# A nanobody against a Bacteroidota acylphosphatase

A phenylalanine forms the very end of this acylphosphatase from Bacteroidota, adding an aromatic ring to a site made of strands and their neighboring loops. The binder is a 126-residue nanobody (VHH). All structures and effects on binding described here come from computation, not measurement.

Target sequence: MKKTISIFVSGKVQGVCYRQSTKSRAIEFGITGFVQNLKNGNVHIIATGTDLQLSQLIEWCRHGPDAAIVQNVEVTEIPLQEFDSFKIIRF

Starting nanobody: EVQLVESGGGVVQPGGSLRLSCAASGFTFSEYVMHWVRQAPGKGPEWVSSILGEESVALYADSVKGRFTISRDNSKNTLYLQMNSLRPEDTALYYCARTEDLRYIIPGNLEYIDYSSQGTLVTVSS

Predicted structure:
């Protein structure tokens, strides 16, 4: 029933509250996992939830917060991972 | 000079346990994602587990989930893999690897590894 996806978001997506907004939406949709900034300028999300929950997050990611300019959203299914919460992770 | 040196391999019976270590030097360990990868005889590399730097969030392949635990001690620049309930199919050369991010948790993406250790052999047999 649950699955885990990896989402890479490119564009003007760092320094625009993308991570904070993602956390808020993930919690709202019932999704666990994490979001982080990558050194290459992308935002990376690992998200665990049902198909319906994940579809909501993916659609939101295509738009992002008001200040973001999303150019691409790449989604890949990965082996199921279990998380207790949804976190913002710093590197 | 980046170095990764692993240890802890050996021969163990099915159901047994081993703990692998990987000592890192030459880079800021806490800033990198660390991985365990294994390669069984005659097979290609298989991703086993990954762990993020500061938050220590861990990810596992389905084949090892519930049996293996990845961990790191950033104060000692050391990566660990605790392997419990070992099975004959876990027999492989195990090595640690470094990447800048998690793109390498998908089996086919191992080409993004910039540094890896030589490997330590784990043999699970009666």
């Amino acid at each position: 029933m649950k699955k885990t996806i990896s989402i890479f978001v490119s564009g003007k997506v760092q320094g625009v509250c993308y991570r904070q907004s993602t956390k808020s939406r993930a919690i709202e949709f019932g999704i666990t996992g994490f979001v982080q900034n990558l050194k290459n300028g992308n935002v990376h999300i690992i998200a665990t939830g049902t198909d319906l929950q994940l579809s909501q997050l993916i659609e939101w990611c295509r738009h992002g917060p008001d200040a973001a300019i999303v150019q691409n959203v790449e989604v890949t299914e990965i082996p199921l991972q279990e998380f207790d919460s949804f976190k913002i992770i710093r590197f | 000079e980046v170095q990764l040196v692993e240890s802890g391999g050996g021969v163990v019976q099915p159901g047994g346990s081993l703990r692998l270590s990987c000592a890192a030097s030459g880079f800021t360990f806490s800033e990198y994602v660390m991985h365990w990868v294994r390669q069984a005889p005659g097979k290609g590399p298989e991703w086993v587990s990954s762990i993020l730097g500061e938050e220590s969030v861990a990810l596992y392949a389905d084949s090892v989930k519930g049996r293996f635990t990845i961990s790191r001690d950033n104060s000692k620049n050391t990566l660990y893999l605790q392997m419990n309930s070992l099975r004959p199919e876990d027999t492989a050369l195990y090595y640690c690897a470094r990447t800048e991010d998690l793109r390498y948790i998908i089996p086919g993406n191992l080409e993004y590894i910039d540094y890896s250790s030589q490997g330590t052999l784990v043999t699970v047999s009666s």

Numbering is sequential along each chain rather than by an antibody scheme. At the start, the nanobody's CDR2 region covers target F34, F83, I89 and the terminal F91, while CDR3 reaches target F8, L38, H44 and I78. Each variant is made from, and compared with, the best design so far.

## The CDR3 flank and the CDR2 region

L110F, late in CDR3, increases predicted affinity and is carried forward. Neither the leucine nor the phenylalanine touches the target consistently, so the contacts do not explain the gain.

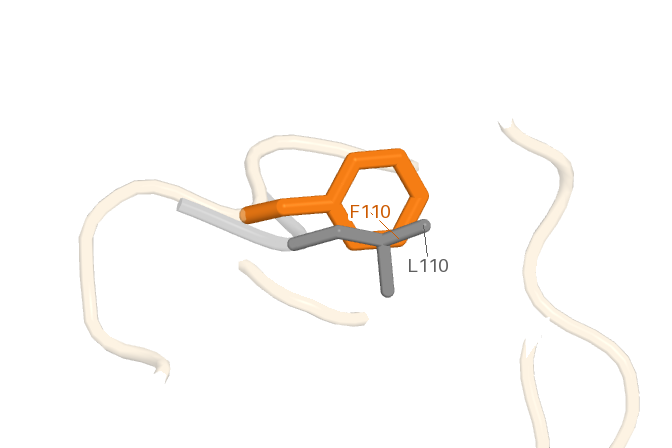
L110F has no target residue near enough to draw; close-ups show the old side chain in gray, the new one in orange and target residues in blue. In every panel, a dashed line is a polar contact in that particular model; the text goes by what most predictions agree on, which may be fewer bonds.

L59S, on the strand after CDR2, is predicted to impair binding severely. The leucine rests against target Q81, whereas the serine variant cannot be placed on the target with confidence. A small polar side chain probably fails to supply the packing needed here.

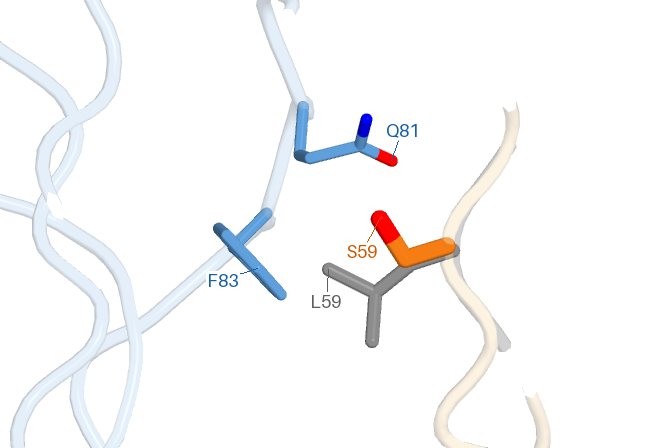
L59S, laid onto the earlier design's pose, with target Q81 and F83.

With E55W in CDR2, predicted affinity decreases. Tryptophan keeps the glutamate's contact with target I89 and adds a hydrogen bond to the backbone of target R90. These contacts do not account for the decline, though the added bulk or lost charge may carry a cost.

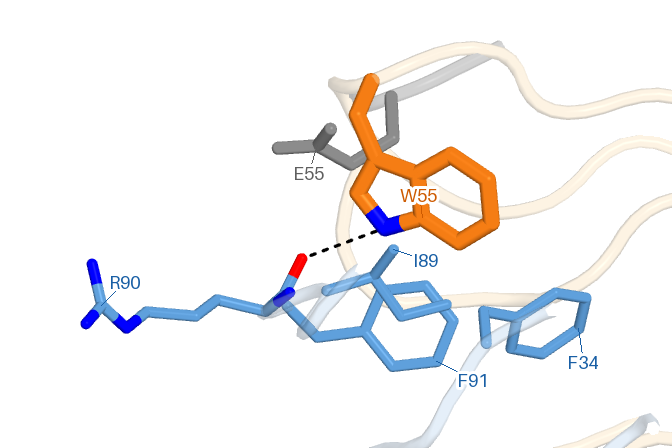
E55W with target F34, I89, R90 and F91.

## CDR3 and its neighbors across the target's strands

Combining V33L in CDR1 with E100Y in CDR3 is expected to give a weaker binder. Position 33 touches target F91 either way, while position 100 trades glancing contacts with target K39 and F91 for packing against N40. Binder I106 also moves from target I78 to T76, suggesting a shift in CDR3. Neither mutation can be blamed separately.

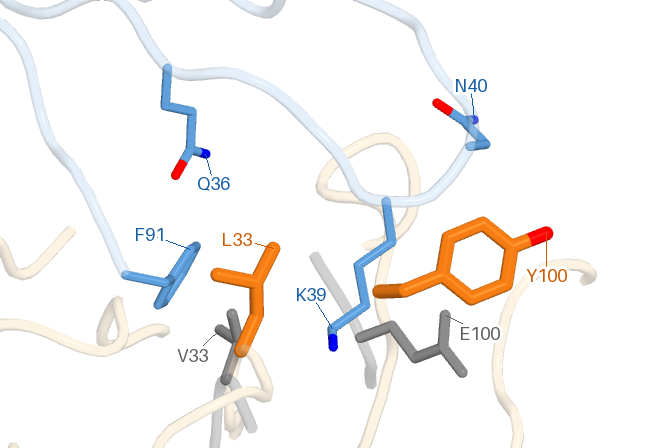
V33L and E100Y with target Q36, K39, N40 and F91.

P107F in CDR3 is predicted to improve binding and joins L110F in the best design so far. Proline touches only target T76, but phenylalanine also reaches I78, a plausible hydrophobic partner for the ring. Elsewhere, binder E55, V57 and L59 gain contacts with target K87, F83 and F34, respectively, while binder R103 leaves target F8. The benefit may therefore be spread across the interface.

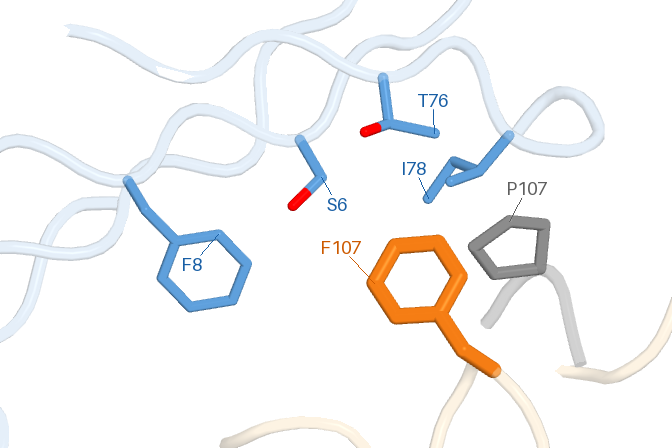
P107F with target S6, F8, T76 and I78.

Shortening a CDR3 acid through E100D decreases predicted affinity. Aspartate keeps the packing against target K39 and even adds a salt bridge to it. However, binder D101 loses its hydrogen bond to the backbone of that lysine, binder L102 loses its backbone hydrogen bond to target Q36, and binder Y104 leaves target F8. The new charge pair may come at the expense of the loop's overall fit.

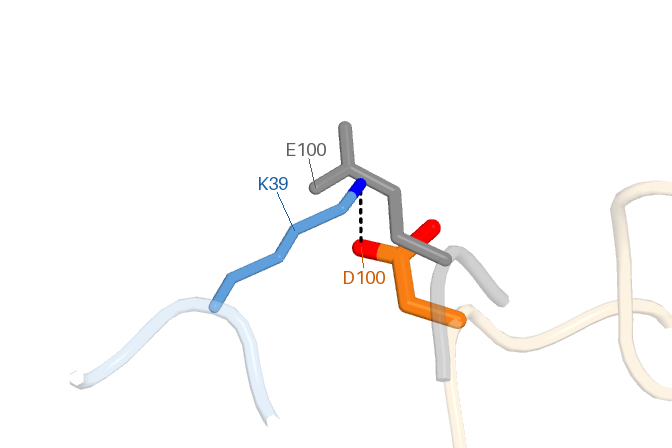
E100D with target K39.

The CDR2 variant L52F is expected to be a weaker binder. The ring retains leucine's contacts with target F34 and I89 and extends to Q36. Meanwhile, binder L102 loses its hydrogen bond to that glutamine and binder E55 leaves target K87, so the larger side chain may disturb its surroundings in this setting.

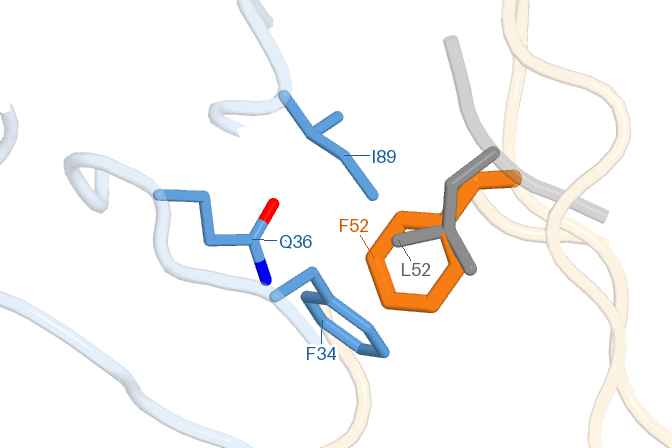
L52F with target F34, Q36 and I89.

Predicted affinity increases with Y104K in CDR3, and the mutation is kept. Like tyrosine, lysine lies against target F8, but it also forms a salt bridge with target E74. It seems to suit both neighbors, offering a hydrocarbon stem to the ring and a positive tip to the acid.

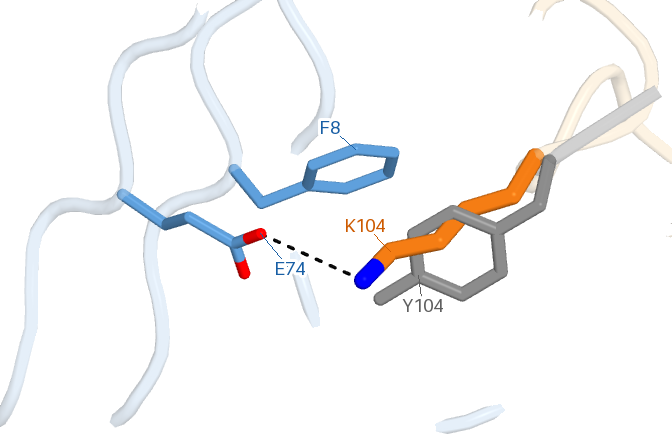
Y104K with target F8 and E74.

## The aromatic patches around target F34, F8 and F91

L59S, now made in a design carrying Y104K, P107F and L110F, again sharply decreases predicted affinity. Here the leucine contacts target F34, Q81 and F83, and with serine no reliable placement emerges. The gains in CDR3 apparently cannot make up for this largely hydrophobic packing.

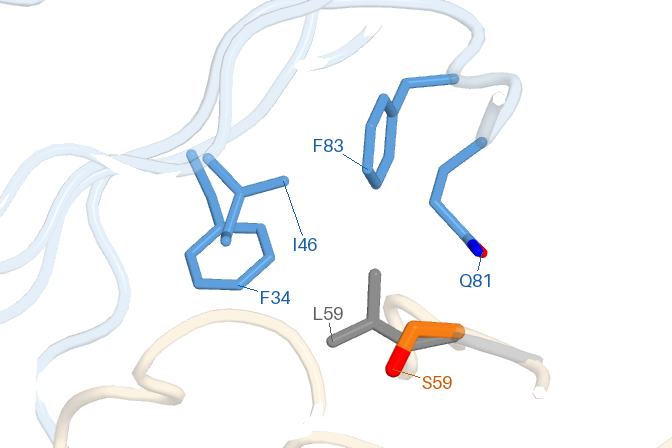
L59S, laid onto the earlier design's pose, with target F34, I46, Q81 and F83.

Together, E31W in CDR1 and K104D in CDR3 are predicted to impair binding greatly. Tryptophan settles against target F91, which glutamate only grazes. Aspartate loses the salt bridge to target E74 and most of the contact with F8. Binder V57, L59 and L102 also lose their links to target I89, F83 and Q36, respectively. Repulsion between the two acids is plausible, but this variant does not isolate it.

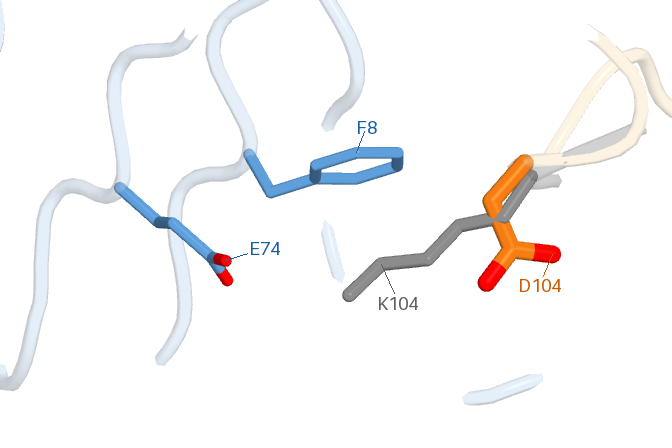
K104D with target F8 and E74.

F107H is expected to make a much weaker binder. Phenylalanine at this stage spans target S6, T76 and I78, whereas histidine holds only T76, and the hydrogen bond from binder L102 to target Q36 disappears. The smaller, more polar ring may fit this surface poorly.

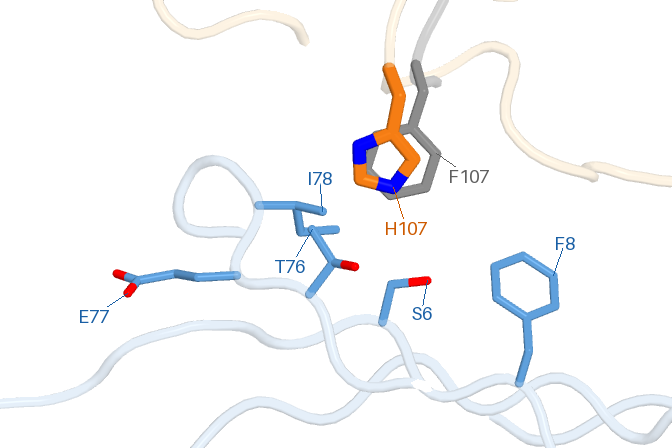
F107H with target S6, F8, T76, E77 and I78.

E31F leaves predicted affinity essentially unchanged and is not kept. A marginal contact with target F91 becomes proper packing, yet bringing the two aromatic side chains together offers no evident advantage.

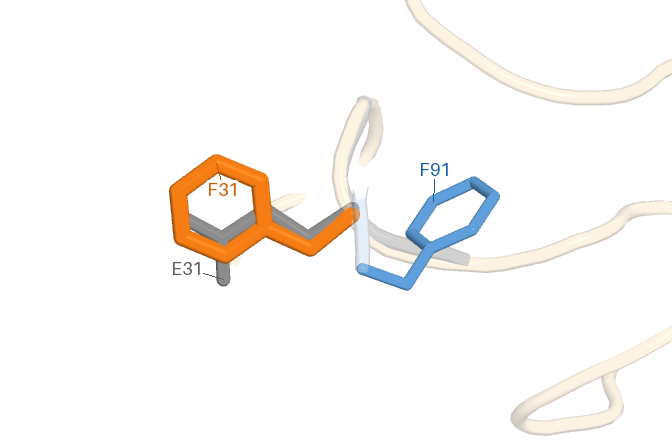
E31F with target F91.

Predicted affinity falls when L52I is paired with F107L. Isoleucine adds target F91 to the contacts with F34 and I89, while leucine at 107 keeps target T76 and I78 but gives up S6. Binder I106 replaces binder D62 against target P79, and the hydrogen bonds from binder D101 and L102 to target K39 and Q36 are lost. Either mutation could be responsible.

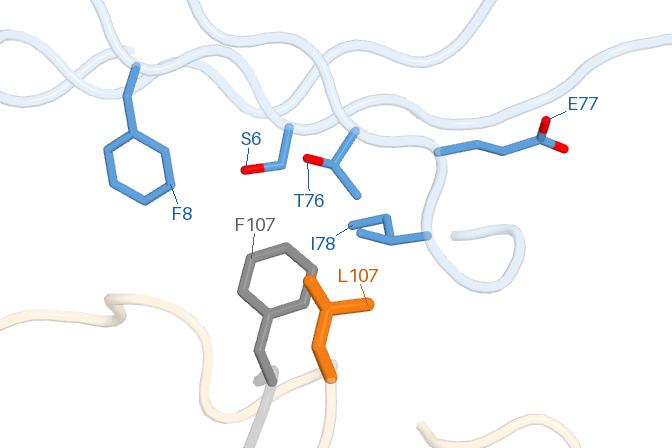
F107L with target S6, F8, T76, E77 and I78.

Removing a CDR2 side chain with L52G causes a large decrease in predicted affinity. Glycine abandons target F34 and I89 and only brushes F91. Binder V57 and L59 pick up target F91, with L59 leaving target F34. Binder E55 moves from target K87 to I89, and binder L102 loses its bond to target Q36. The rearrangement suggests that a side chain at 52 helps seat the whole region.

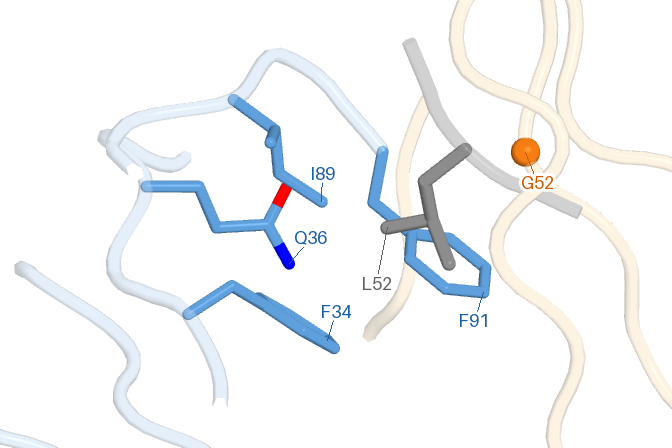
L52G with target F34, Q36, I89 and F91.

The F107Q variant is predicted to bind about as well as the best design so far, which retains phenylalanine. Glutamine only skims target S6, T76 and I78, and binder L102 again loses its bond to target Q36. The contacts do not explain why glutamine is tolerated when histidine is not. Polarity, reduced packing and that missing bond are common to both.

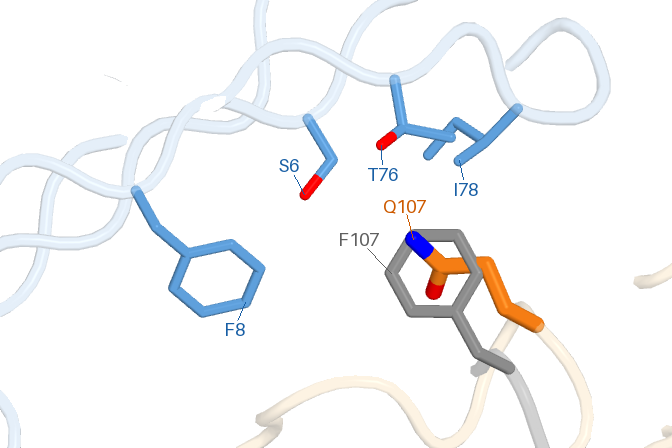
F107Q with target S6, F8, T76 and I78.

## The target's C-terminal segment and the patch at E74

The CDR2 pair L52F and E55I is predicted to improve binding, and both are carried forward. Phenylalanine adds target F91 to leucine's contacts with F34 and I89. Isoleucine gives up glutamate's contact with target K87 and finds no lasting partner. Instead, binder E54 forms a salt bridge with that lysine and touches target I89, while binder G53 makes a backbone-to-backbone hydrogen bond with target F91. Binder V57 loses target F83.

Because L52F alone lowers predicted affinity in an earlier design, E55I may let the loop settle differently around the ring. E55I is never tested alone, so the credit belongs to the pair.

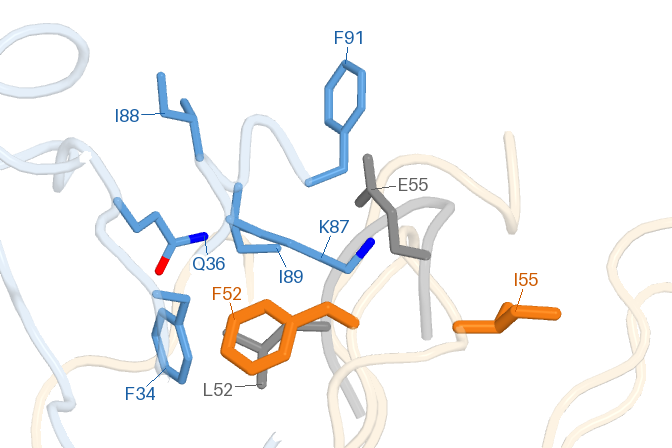
L52F and E55I with target F34, Q36, K87, I88, I89 and F91.

Enlarging that ring through F52W is expected to give a far weaker binder. Tryptophan keeps target F34, I89 and F91 and adds both packing and a hydrogen bond with Q36, but the salt bridge between binder E54 and target K87 breaks. The indole may be too large for this arrangement of CDR2.

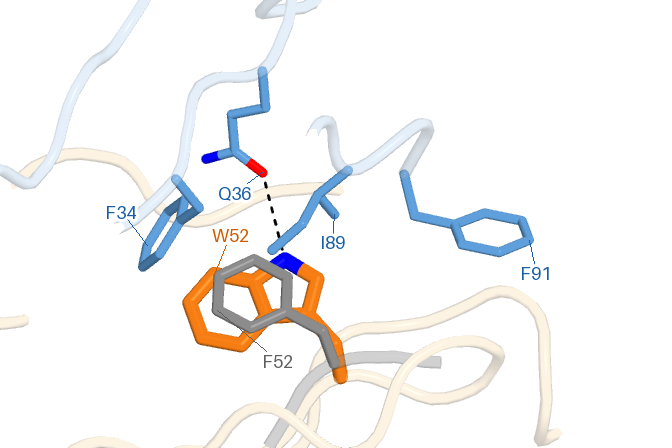
F52W with target F34, Q36, I89 and F91.

With K104V, predicted affinity drops steeply. Valine keeps neither the packing against target F8 nor the salt bridge to E74, probably because it is short and uncharged. Farther away, binder E54, L59 and D62 lose contact with target I89, F34 and P79, respectively.

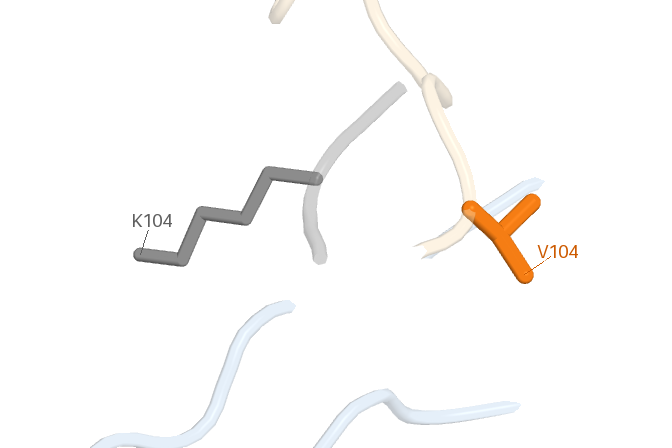
K104V, with the old binder laid onto the new pose and no target residue near enough to draw.

## The whole interface

The best design overall carries L52F, E55I, Y104K, P107F and L110F. It is predicted to bind far more strongly than the starting nanobody, and its interface is modelled with confidence.

Final sequence: EVQLVESGGGVVQPGGSLRLSCAASGFTFSEYVMHWVRQAPGKGPEWVSSIFGEISVALYADSVKGRFTISRDNSKNTLYLQMNSLRPEDTALYYCARTEDLRKIIFGNFEYIDYSSQGTLVTVSS

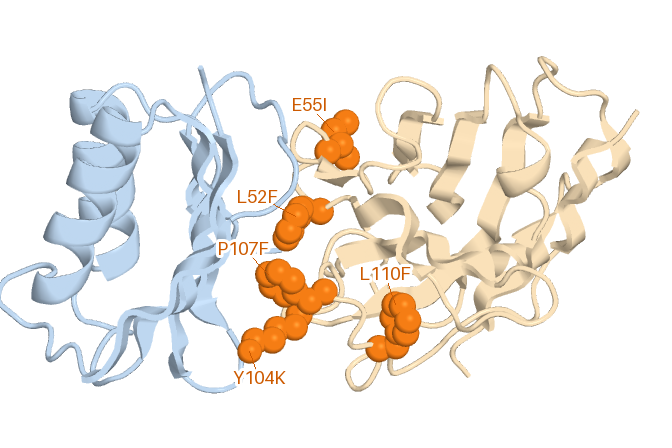
The final complex, with the target in pale blue, the binder in pale orange and side chains that differ from the start as orange spheres.

The predictions favor hydrophobic cover for target F34, F83, I89 and F91, supplied by binder positions 52, 57 and 59. Leucine suits 59, and 52 takes leucine or, alongside E55I, phenylalanine. With that pair, binder E54 meets target K87 and the CDR2 backbone bonds to target F91.

In CDR3, they favor a long, positive side chain at 104 that can lie against target F8 and reach E74. Phenylalanine at 107 covers target S6, T76 and I78, although glutamine does about as well. The hydrogen bonds from binder D101 and L102 to target K39 and Q36 seem worth preserving, though the latter is not indispensable. Binder F110 is favored without a steady target contact.

The choices to avoid are serine at 59, glycine or tryptophan at 52, tryptophan at 55, aspartate at 100, histidine at 107, and valine or probably an acid at 104. On this target, an added contact often fails to raise predicted affinity when established ones are lost in exchange.